# Substitutions in a minibinder against a Halobellus CheY-like domain

The binder covers a surface where a strand of the target runs between helices, with loops along the rim. The target is a CheY-like receiver domain from Halobellus, and the binder is a small protein of 81 residues.

Target sequence: MTFRRLGSRGPSHPPVEPLDIADETGDADVLVVEDNPGDVRLFEEAFAGLDADVLCLRSSREIPDLLAQIRRGEVVSPALILSDLNMPGVDGFDILARIKSSDELRAIPVVIFSGSTMEKDITRAYELGANAYVSKPTDVDEYLSALEALTDFWVQ

Starting binder sequence: MIFELGDGLSLRIKEISRNEKSATYVAQIMDENGKPLAHNVAIRRDGSPEFPFFQAKPLTEEISSETLEAAKEKFKEVLKE

The predicted pose of the binder on its target:
């Protein structure tokens, strides 16, 4: 399982399920960029109890194009972006810098949610304009509580 | 936690997480209708108020530098607790 939503099936099968609701409507309350399957499962558990539309991207390669679409008004801005730092392809610091250096995007809250506790990573994230840096708790209940608190603060 | 800043503006602060070495907070400056005018960032490292990393970037030109400084000072007071 890589996304919260399902993609299209081949044409020779029963009715094709629609694409991700966020992609079709342009709406997602929370955009999550996370490639670790265990963390994605925890996100699914946390968000299942919340009244928020969540789009989880397991690959950061689509992020530059998505950000451009949001900047142009083709996709509705999310109320919150949660991003890991270390992913194949696009560096989480690069994503953060792209958002916070853009007049059209910098109003979007960006939270780094990472397993790294290194001071250099925390400092760099805040210098680039992160709205928070949350070191992923090792305790599951604390992990879920942090996600709930972040969502409750920005998603109305 | 909501604190008055004057001129109809207020500061909202929430603790997101805490461990043995640090706590993470998020903050906003809002107008009288609750509309966010600035997002603030801060971290309280190792429980020390000496190292609040605070960076405020206003979303509108309506926020004076004096108001931003008042919010930073209030946030530092919260971090000492």
């Amino acid at each position: 399982m890589t996304f919260r939503r399902l993609g299209s099936r081949g044409p020779s099968h029963p009715p094709v399920e629609p694409l991700d609701i966020a992609d079709e409507t342009g709406d997602a309350d929370v955009l999550v960029v996370e490639d670790n399957p265990g963390d994605v499962r925890l996100f699914e558990e946390a968000f299942a109890g919340l009244d928020a539309d969540v789009l989880c991207l397991r690959s950061s390669r689509e992020i530059p194009d998505l950000l451009a679409q949001i900047r142009r008004g083709e996709v509705v801005s999310p109320a919150l972006i949660l991003s890991d730092l270390n992913m194949p392809g696009v560096d989480g610091f690069d994503i953060l810098a792209r958002i916070k250096s853009s007049d059209e995007l910098r109003a979007i809250p960006v939270v780094i949610f990472s397993g790294s506790t290194m001071e250099k990573d925390i400092t760099r994230a805040y210098e680039l304009g992160a709205n928070a840096y949350v070191s992923k708790p090792t305790d599951v209940d604390e992990y879920l509580s942090a996600l709930e608190a972040l969502t409750d603060f920005w998603v109305q | 936690m909501i604190f008055e800043l004057g001129d109809g503006l207020s500061l909202r602060i929430k603790e997101i997480s805490r461990n043995e070495k640090s706590a993470t907070y998020v903050a906003q400056i809002m107008d009288e209708n609750g509309k966010p005018l600035a997002h603030n960032v801060a971290i309280r490292r190792d429980g020390s108020p000496e190292f609040p990393f605070f960076q405020a970037k206003p979303l509108t030109e309506e926020i004076s530098s004096e108001t931003l400084e008042a919010a930073k000072e209030k946030f530092k007071e919260v971090l000492k607790e």

All structures here are predicted, and effects on binding are computed from them rather than measured. Each trial makes one or two substitutions in the binder and is compared with the template, meaning the best design so far.

## The binder's sheet and a neighboring loop

What does K14Y + A27V, in strands 2 and 3, do to the starting design?

It scores far below it. In the template, the binder's Lys14 lies against the target's Ala149 and Phe153, while Ala27 only grazes Phe153. The variant has no reliably predicted placement. A rigid tyrosine ring may fit poorly where the flexible lysine lay, but its effect cannot be separated from that of Val27.

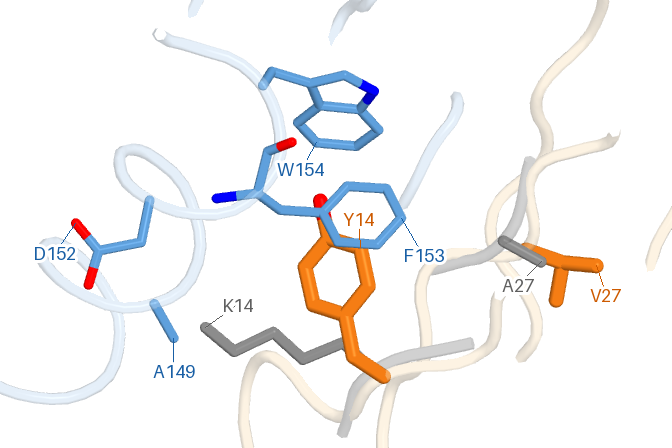
K14Y + A27V overlaid on the template's pose, with old side chains in gray, new ones in orange and target residues Ala149, Asp152, Phe153 and Trp154 in blue. Only one of the repeated predictions is pictured each time, with dashes for its possible hydrogen bonds; the text counts only contacts that most of the models share.

How does V26S, in strand 3, fare?

Predicted binding is much weaker. The binder's Val26 nestles against the target's Phe153 and Trp154, and with serine there the calculation finds no convincing complex. These aromatic rings probably need a nonpolar partner, which a small hydroxyl side chain cannot supply.

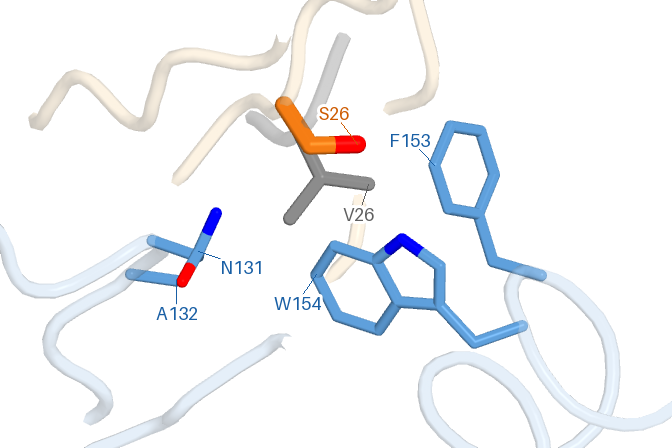
V26S overlaid on the template's pose, near target Phe153 and Trp154.

What about Y25I + Q55E, in strand 3 and a loop?

The pair is strongly disfavored by the calculation. The binder's Tyr25 has no consistent target contact, and its Gln55 brushes the target's Tyr126 and Gly129. The variant cannot be placed with confidence, and such sparse contacts do not explain why.

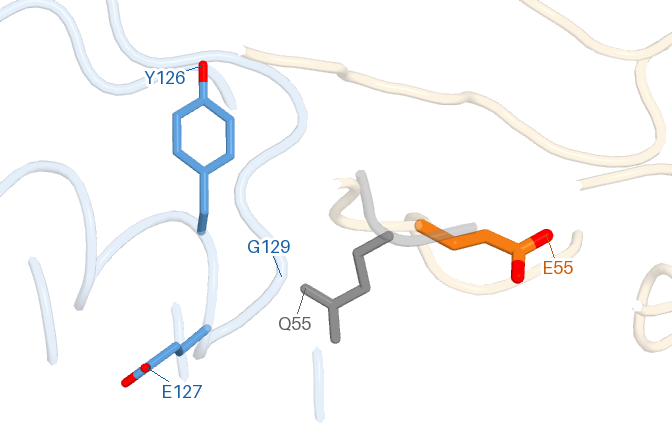
Q55E overlaid on the template's pose, beside target Tyr126, Glu127 and Gly129.

What follows from S10T + V41A, in strands 2 and 4?

This variant scores above the template and replaces it. Binder position 10 makes no lasting contact as either serine or threonine. Val41 rests against the target's Tyr126, Ala130 and Asn131, whereas Ala41 only skims Tyr126, Asn131 and Ala132. A smaller side chain may let the sheet settle more comfortably, although neither substitution is tested alone.

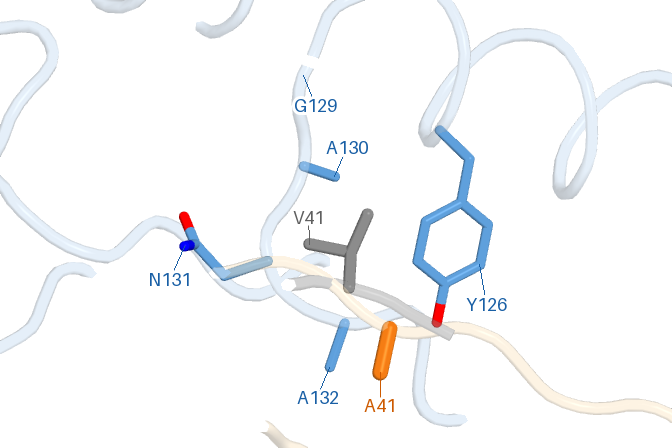
V41A with target Tyr126, Ala130, Asn131 and Ala132.

Does Q28E, in strand 3, make a difference?

It is expected to help, and it is carried forward. The binder's Gln28 touches the target's Phe153. Glu28 keeps that contact, also meets Trp154 and forms a hydrogen bond with it, while the binder's Lys57 loses contact with target Arg106. A carboxylate is a good acceptor for the tryptophan ring's NH, which plausibly accounts for the gain.

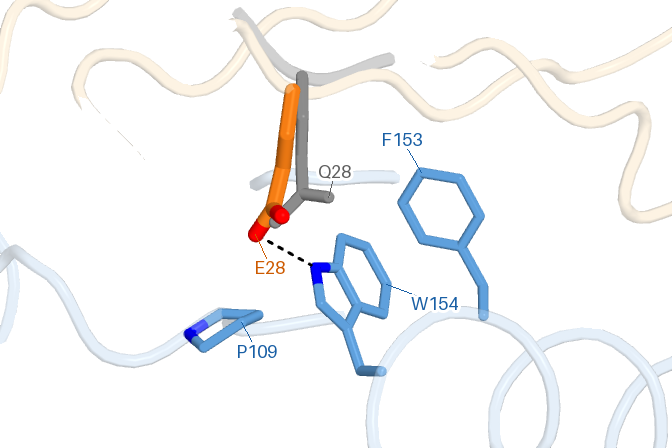
Q28E with target Pro109, Phe153 and Trp154.

## Facing the target's helices

What is the effect of I16V + F51Y, in strand 2 and a loop?

Predicted binding is about the same, so the template stays. The binder's Ile16 contacts the target's Ala146, Ala149 and Leu150, and the shorter valine retains Ala149 and Leu150. Phe51 leans on target Glu119, which Tyr51 hardly reaches. Neither diminished contact appears essential.

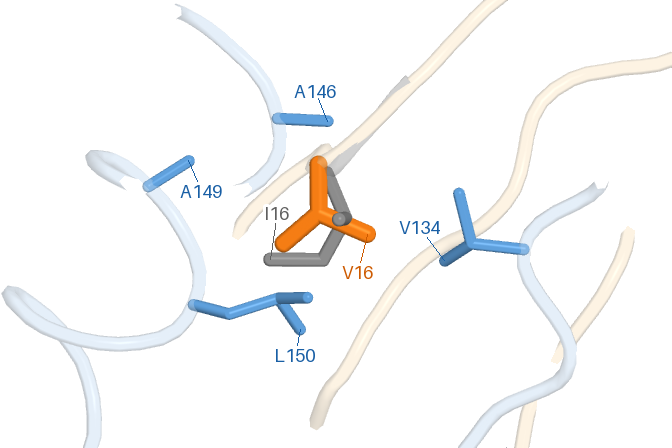
I16V among target Val134, Ala146, Ala149 and Leu150.

How does R45M + T60P, in strand 4 and a loop, compare?

It scores far below the template. The binder's Arg45 forms a salt bridge with the target's Glu119, while Thr60 has no regular partner on the target. No dependable complex emerges for the variant. Uncharged methionine cannot keep the bridge, a likely cost, but proline could also distort the loop.

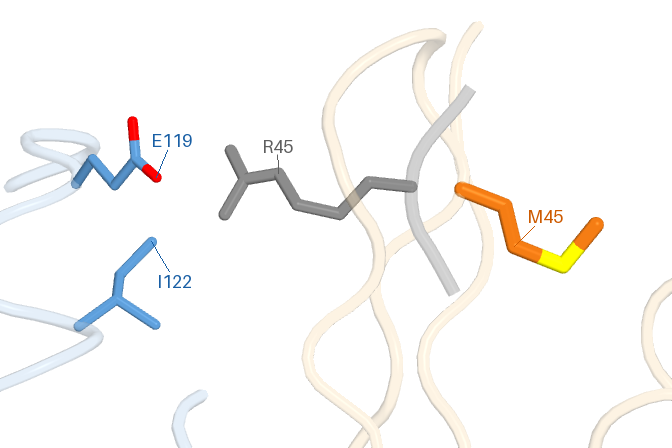
R45M with target Glu119 and Ile122.

And the loop substitution F51L on its own?

It scores roughly level with the template and is not kept. The binder's Phe51 lies against target Glu119, whereas Leu51 holds no persistent contact. The aromatic ring therefore seems to contribute little here.

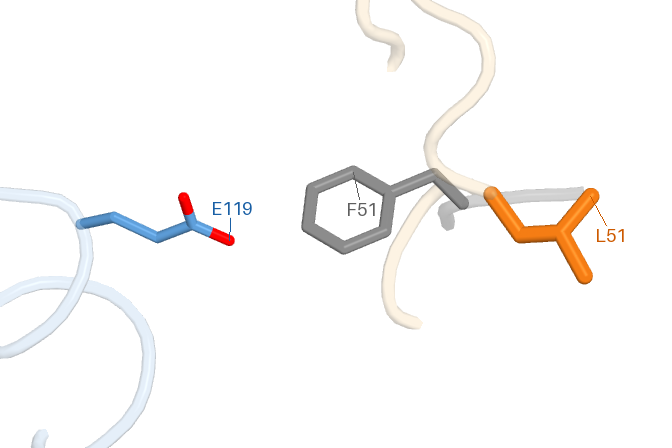
F51L with target Glu119.

What happens with I16Y, in strand 2?

Predicted binding is far weaker. The binder's Ile16 fits against the target's Ala146, Ala149 and Leu150, but the tyrosine variant finds no trustworthy position. Since valine is tolerated, the likely problem is that tyrosine is too large, or too polar at its tip, for this nonpolar patch.

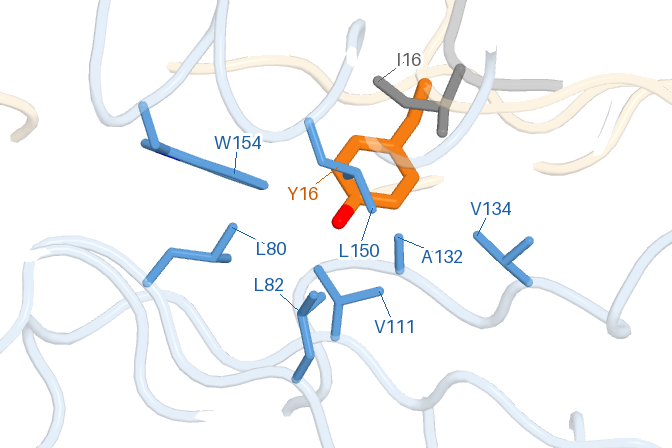
I16Y overlaid on the template's pose, with target residues including Val134, Leu150 and Trp154.

Where does E28F, in strand 3, leave the design?

The substitution is expected to hurt badly. The binder's Glu28 contacts target Phe153 and Trp154 and hydrogen bonds to the latter; with Phe28, the arrangement of the complex is uncertain. Phenylalanine cannot accept that bond and may crowd the target's rings, so an aromatic surface does not necessarily call for an aromatic partner.

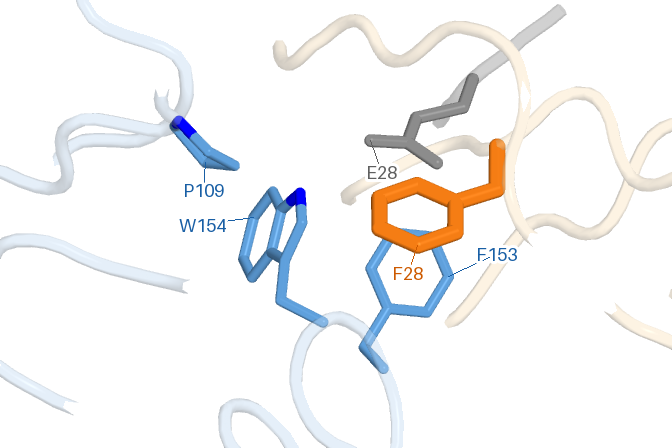
E28F with target Pro109, Phe153 and Trp154.

## Strand 2, the loops and their surroundings

What comes of S17K + R45H, in strands 2 and 4?

The calculation heavily disfavors it. In the template, the binder's Ser17 lightly touches target Val134 and Ala146, and Arg45 pairs with target Glu119. The variant yields no credible pose. Histidine is shorter than arginine and mostly neutral, so loss of the salt bridge is again a suspect, though the long lysine may also interfere.

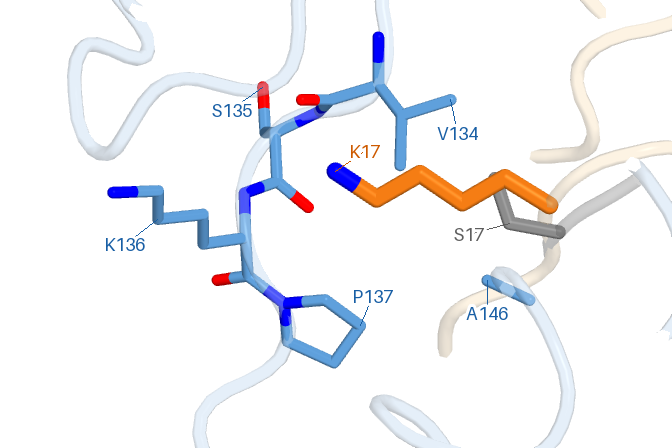
S17K overlaid on the template's pose, near target Val134, Lys136, Pro137 and Ala146.

How does the design respond to K14R + Q55Y, in strand 2 and a loop?

It scores far below the template. The binder's Lys14 lies along target Ala149 and Phe153, and in this template Gln55 hydrogen bonds to the backbone of target Tyr126. Both replacements are bulkier and either might fit poorly, but with no reliable placement the cause remains open.

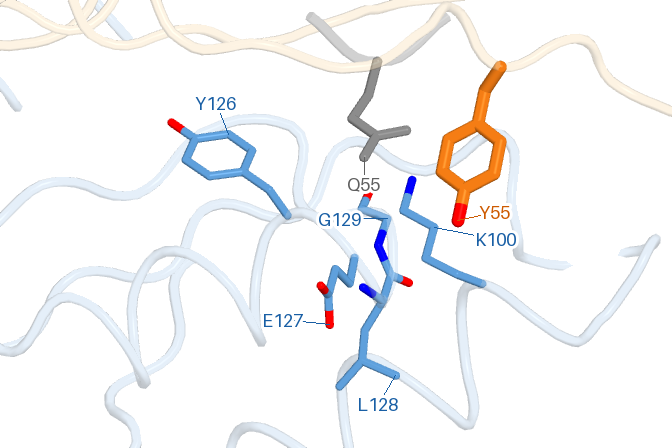
Q55Y overlaid on the template's pose, near target Lys100, Tyr126, Glu127 and Gly129.

What do the adjacent loop substitutions F54P + Q55N do?

Predicted binding is much stronger, and this variant becomes the template. Binder position 54 has no stable target contact before or after, and Asn55 gives up the hydrogen bond from Gln55 to the backbone of target Tyr126 without finding another partner.

The binder shifts as a whole, bringing its Lys14 against target Asp152 and its Pro52 against target Tyr126. Its His39 loses a hydrogen bond to the backbone of target Ala107, and its Leu59 leaves that same residue. Proline restricts the backbone, so a reshaped loop may underlie the gain, but the credit belongs to the pair.

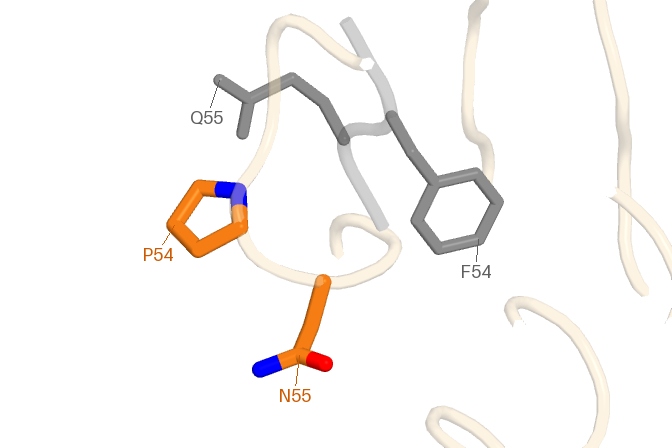
F54P + Q55N, with the previous binder overlaid on the new pose.

Does L79A, in the binder's helix, matter?

It is expected to hurt considerably. Neither Leu79 nor Ala79 keeps contact with the target, yet the binder moves. Its Lys57 and Leu59 gain contacts with target Arg106 and Ala107, respectively. Meanwhile its Lys14 leaves target Asp152, its Ala41 leaves target Tyr126, and its Arg45 loses the salt bridge to target Glu119. The leucine may support the fold that positions these side chains.

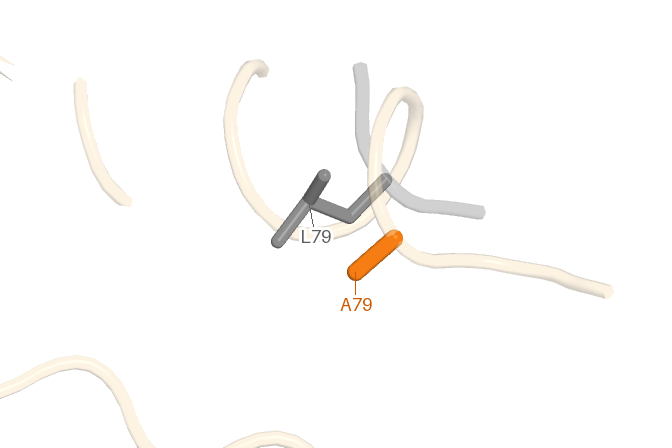
L79A in the binder, with no target residue close enough to be drawn.

What about E15L + S17L, both in strand 2?

Predicted binding is much weaker. Binder position 15 just grazes target Ala149 in either form. Ser17, which sits against target Val134 in this template, gives way to a leucine that meets Pro137 instead. The pose changes, with binder His39 reaching target Pro109 and binder Phe53 parting from target Tyr126. Extra bulk at position 17 may be displacing the sheet.

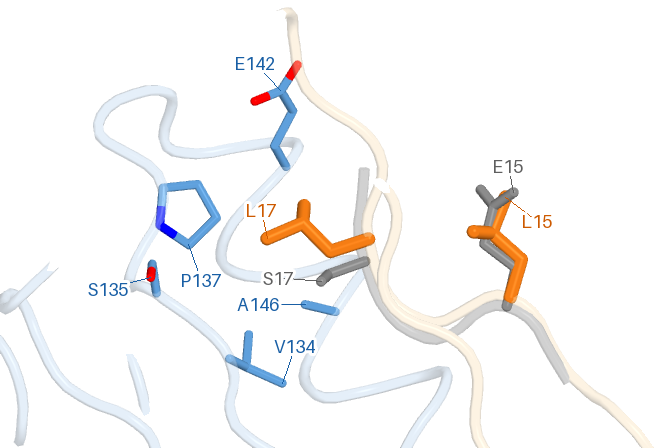
E15L + S17L with target Val134, Pro137, Glu142 and Ala146.

And how does S17L + P49G, in strands 2 and 5, turn out?

It is strongly disfavored by the calculation. The binder's Leu17 again trades target Val134 for Pro137, while position 49 makes no sustained contact either way. Binder Ile16 gains target Ala146 and binder Leu59 gains target Ala107. However, binder Lys14 loses its contact and salt bridge with target Asp152, and binder Pro52 leaves target Tyr126. Suspicion falls on the recurring leucine, although glycine may also loosen the backbone.

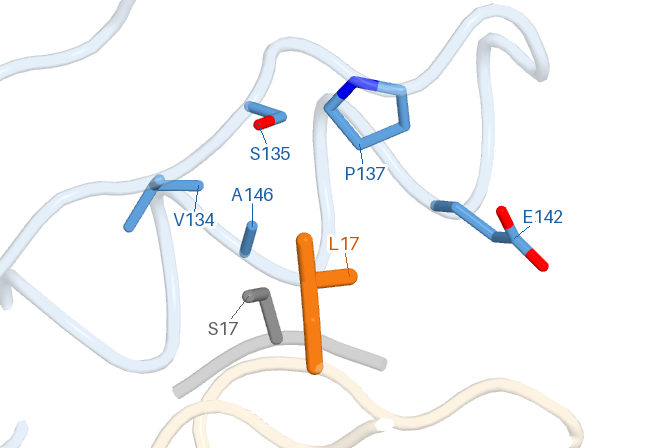
S17L with target Val134, Pro137, Glu142 and Ala146.

## The whole interface

The best design carries S10T + Q28E + V41A + F54P + Q55N. It scores far above the starting design, and its interface is predicted with confidence.

Final binder sequence: MIFELGDGLTLRIKEISRNEKSATYVAEIMDENGKPLAHNAAIRRDGSPEFPFPNAKPLTEEISSETLEAAKEKFKEVLKE

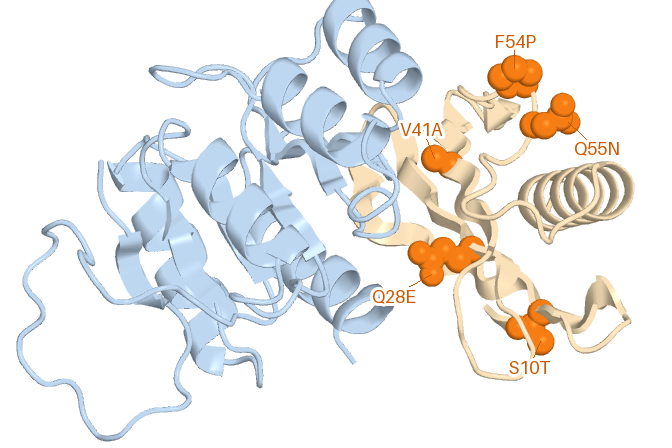
The final complex, with the target in pale blue, the binder in pale orange and side chains that differ from the start as orange spheres.

What does this target want from a binder?

The predictions favor modest nonpolar side chains against its hydrophobic face: isoleucine or valine at binder position 16 for target Ala149 and Leu150, and valine at 26 for target Phe153 and Trp154. Around these they favor matched polar partners. The binder's Glu28 hydrogen bonds to target Trp154, its Arg12 to the backbone of target Phe153, and its Lys14 and Arg45 form salt bridges with target Asp152 and Glu119.

The target's Tyr126 is covered by the binder's small Ala41 together with Pro52 and Phe53, while the backbone of binder Pro58 and Leu59 hydrogen bonds to target Arg106. The calculation also favors the binder's Leu79 and its pairing of Pro54 with Asn55, probably for the shape they give it.

The predictions argue against serine at binder position 26, large aromatic rings at 16 or 28, and trimming Leu79 to alanine. Less certainly, because the evidence comes from paired substitutions, they also favor keeping Lys14 and Arg45 and avoiding a large side chain at position 17.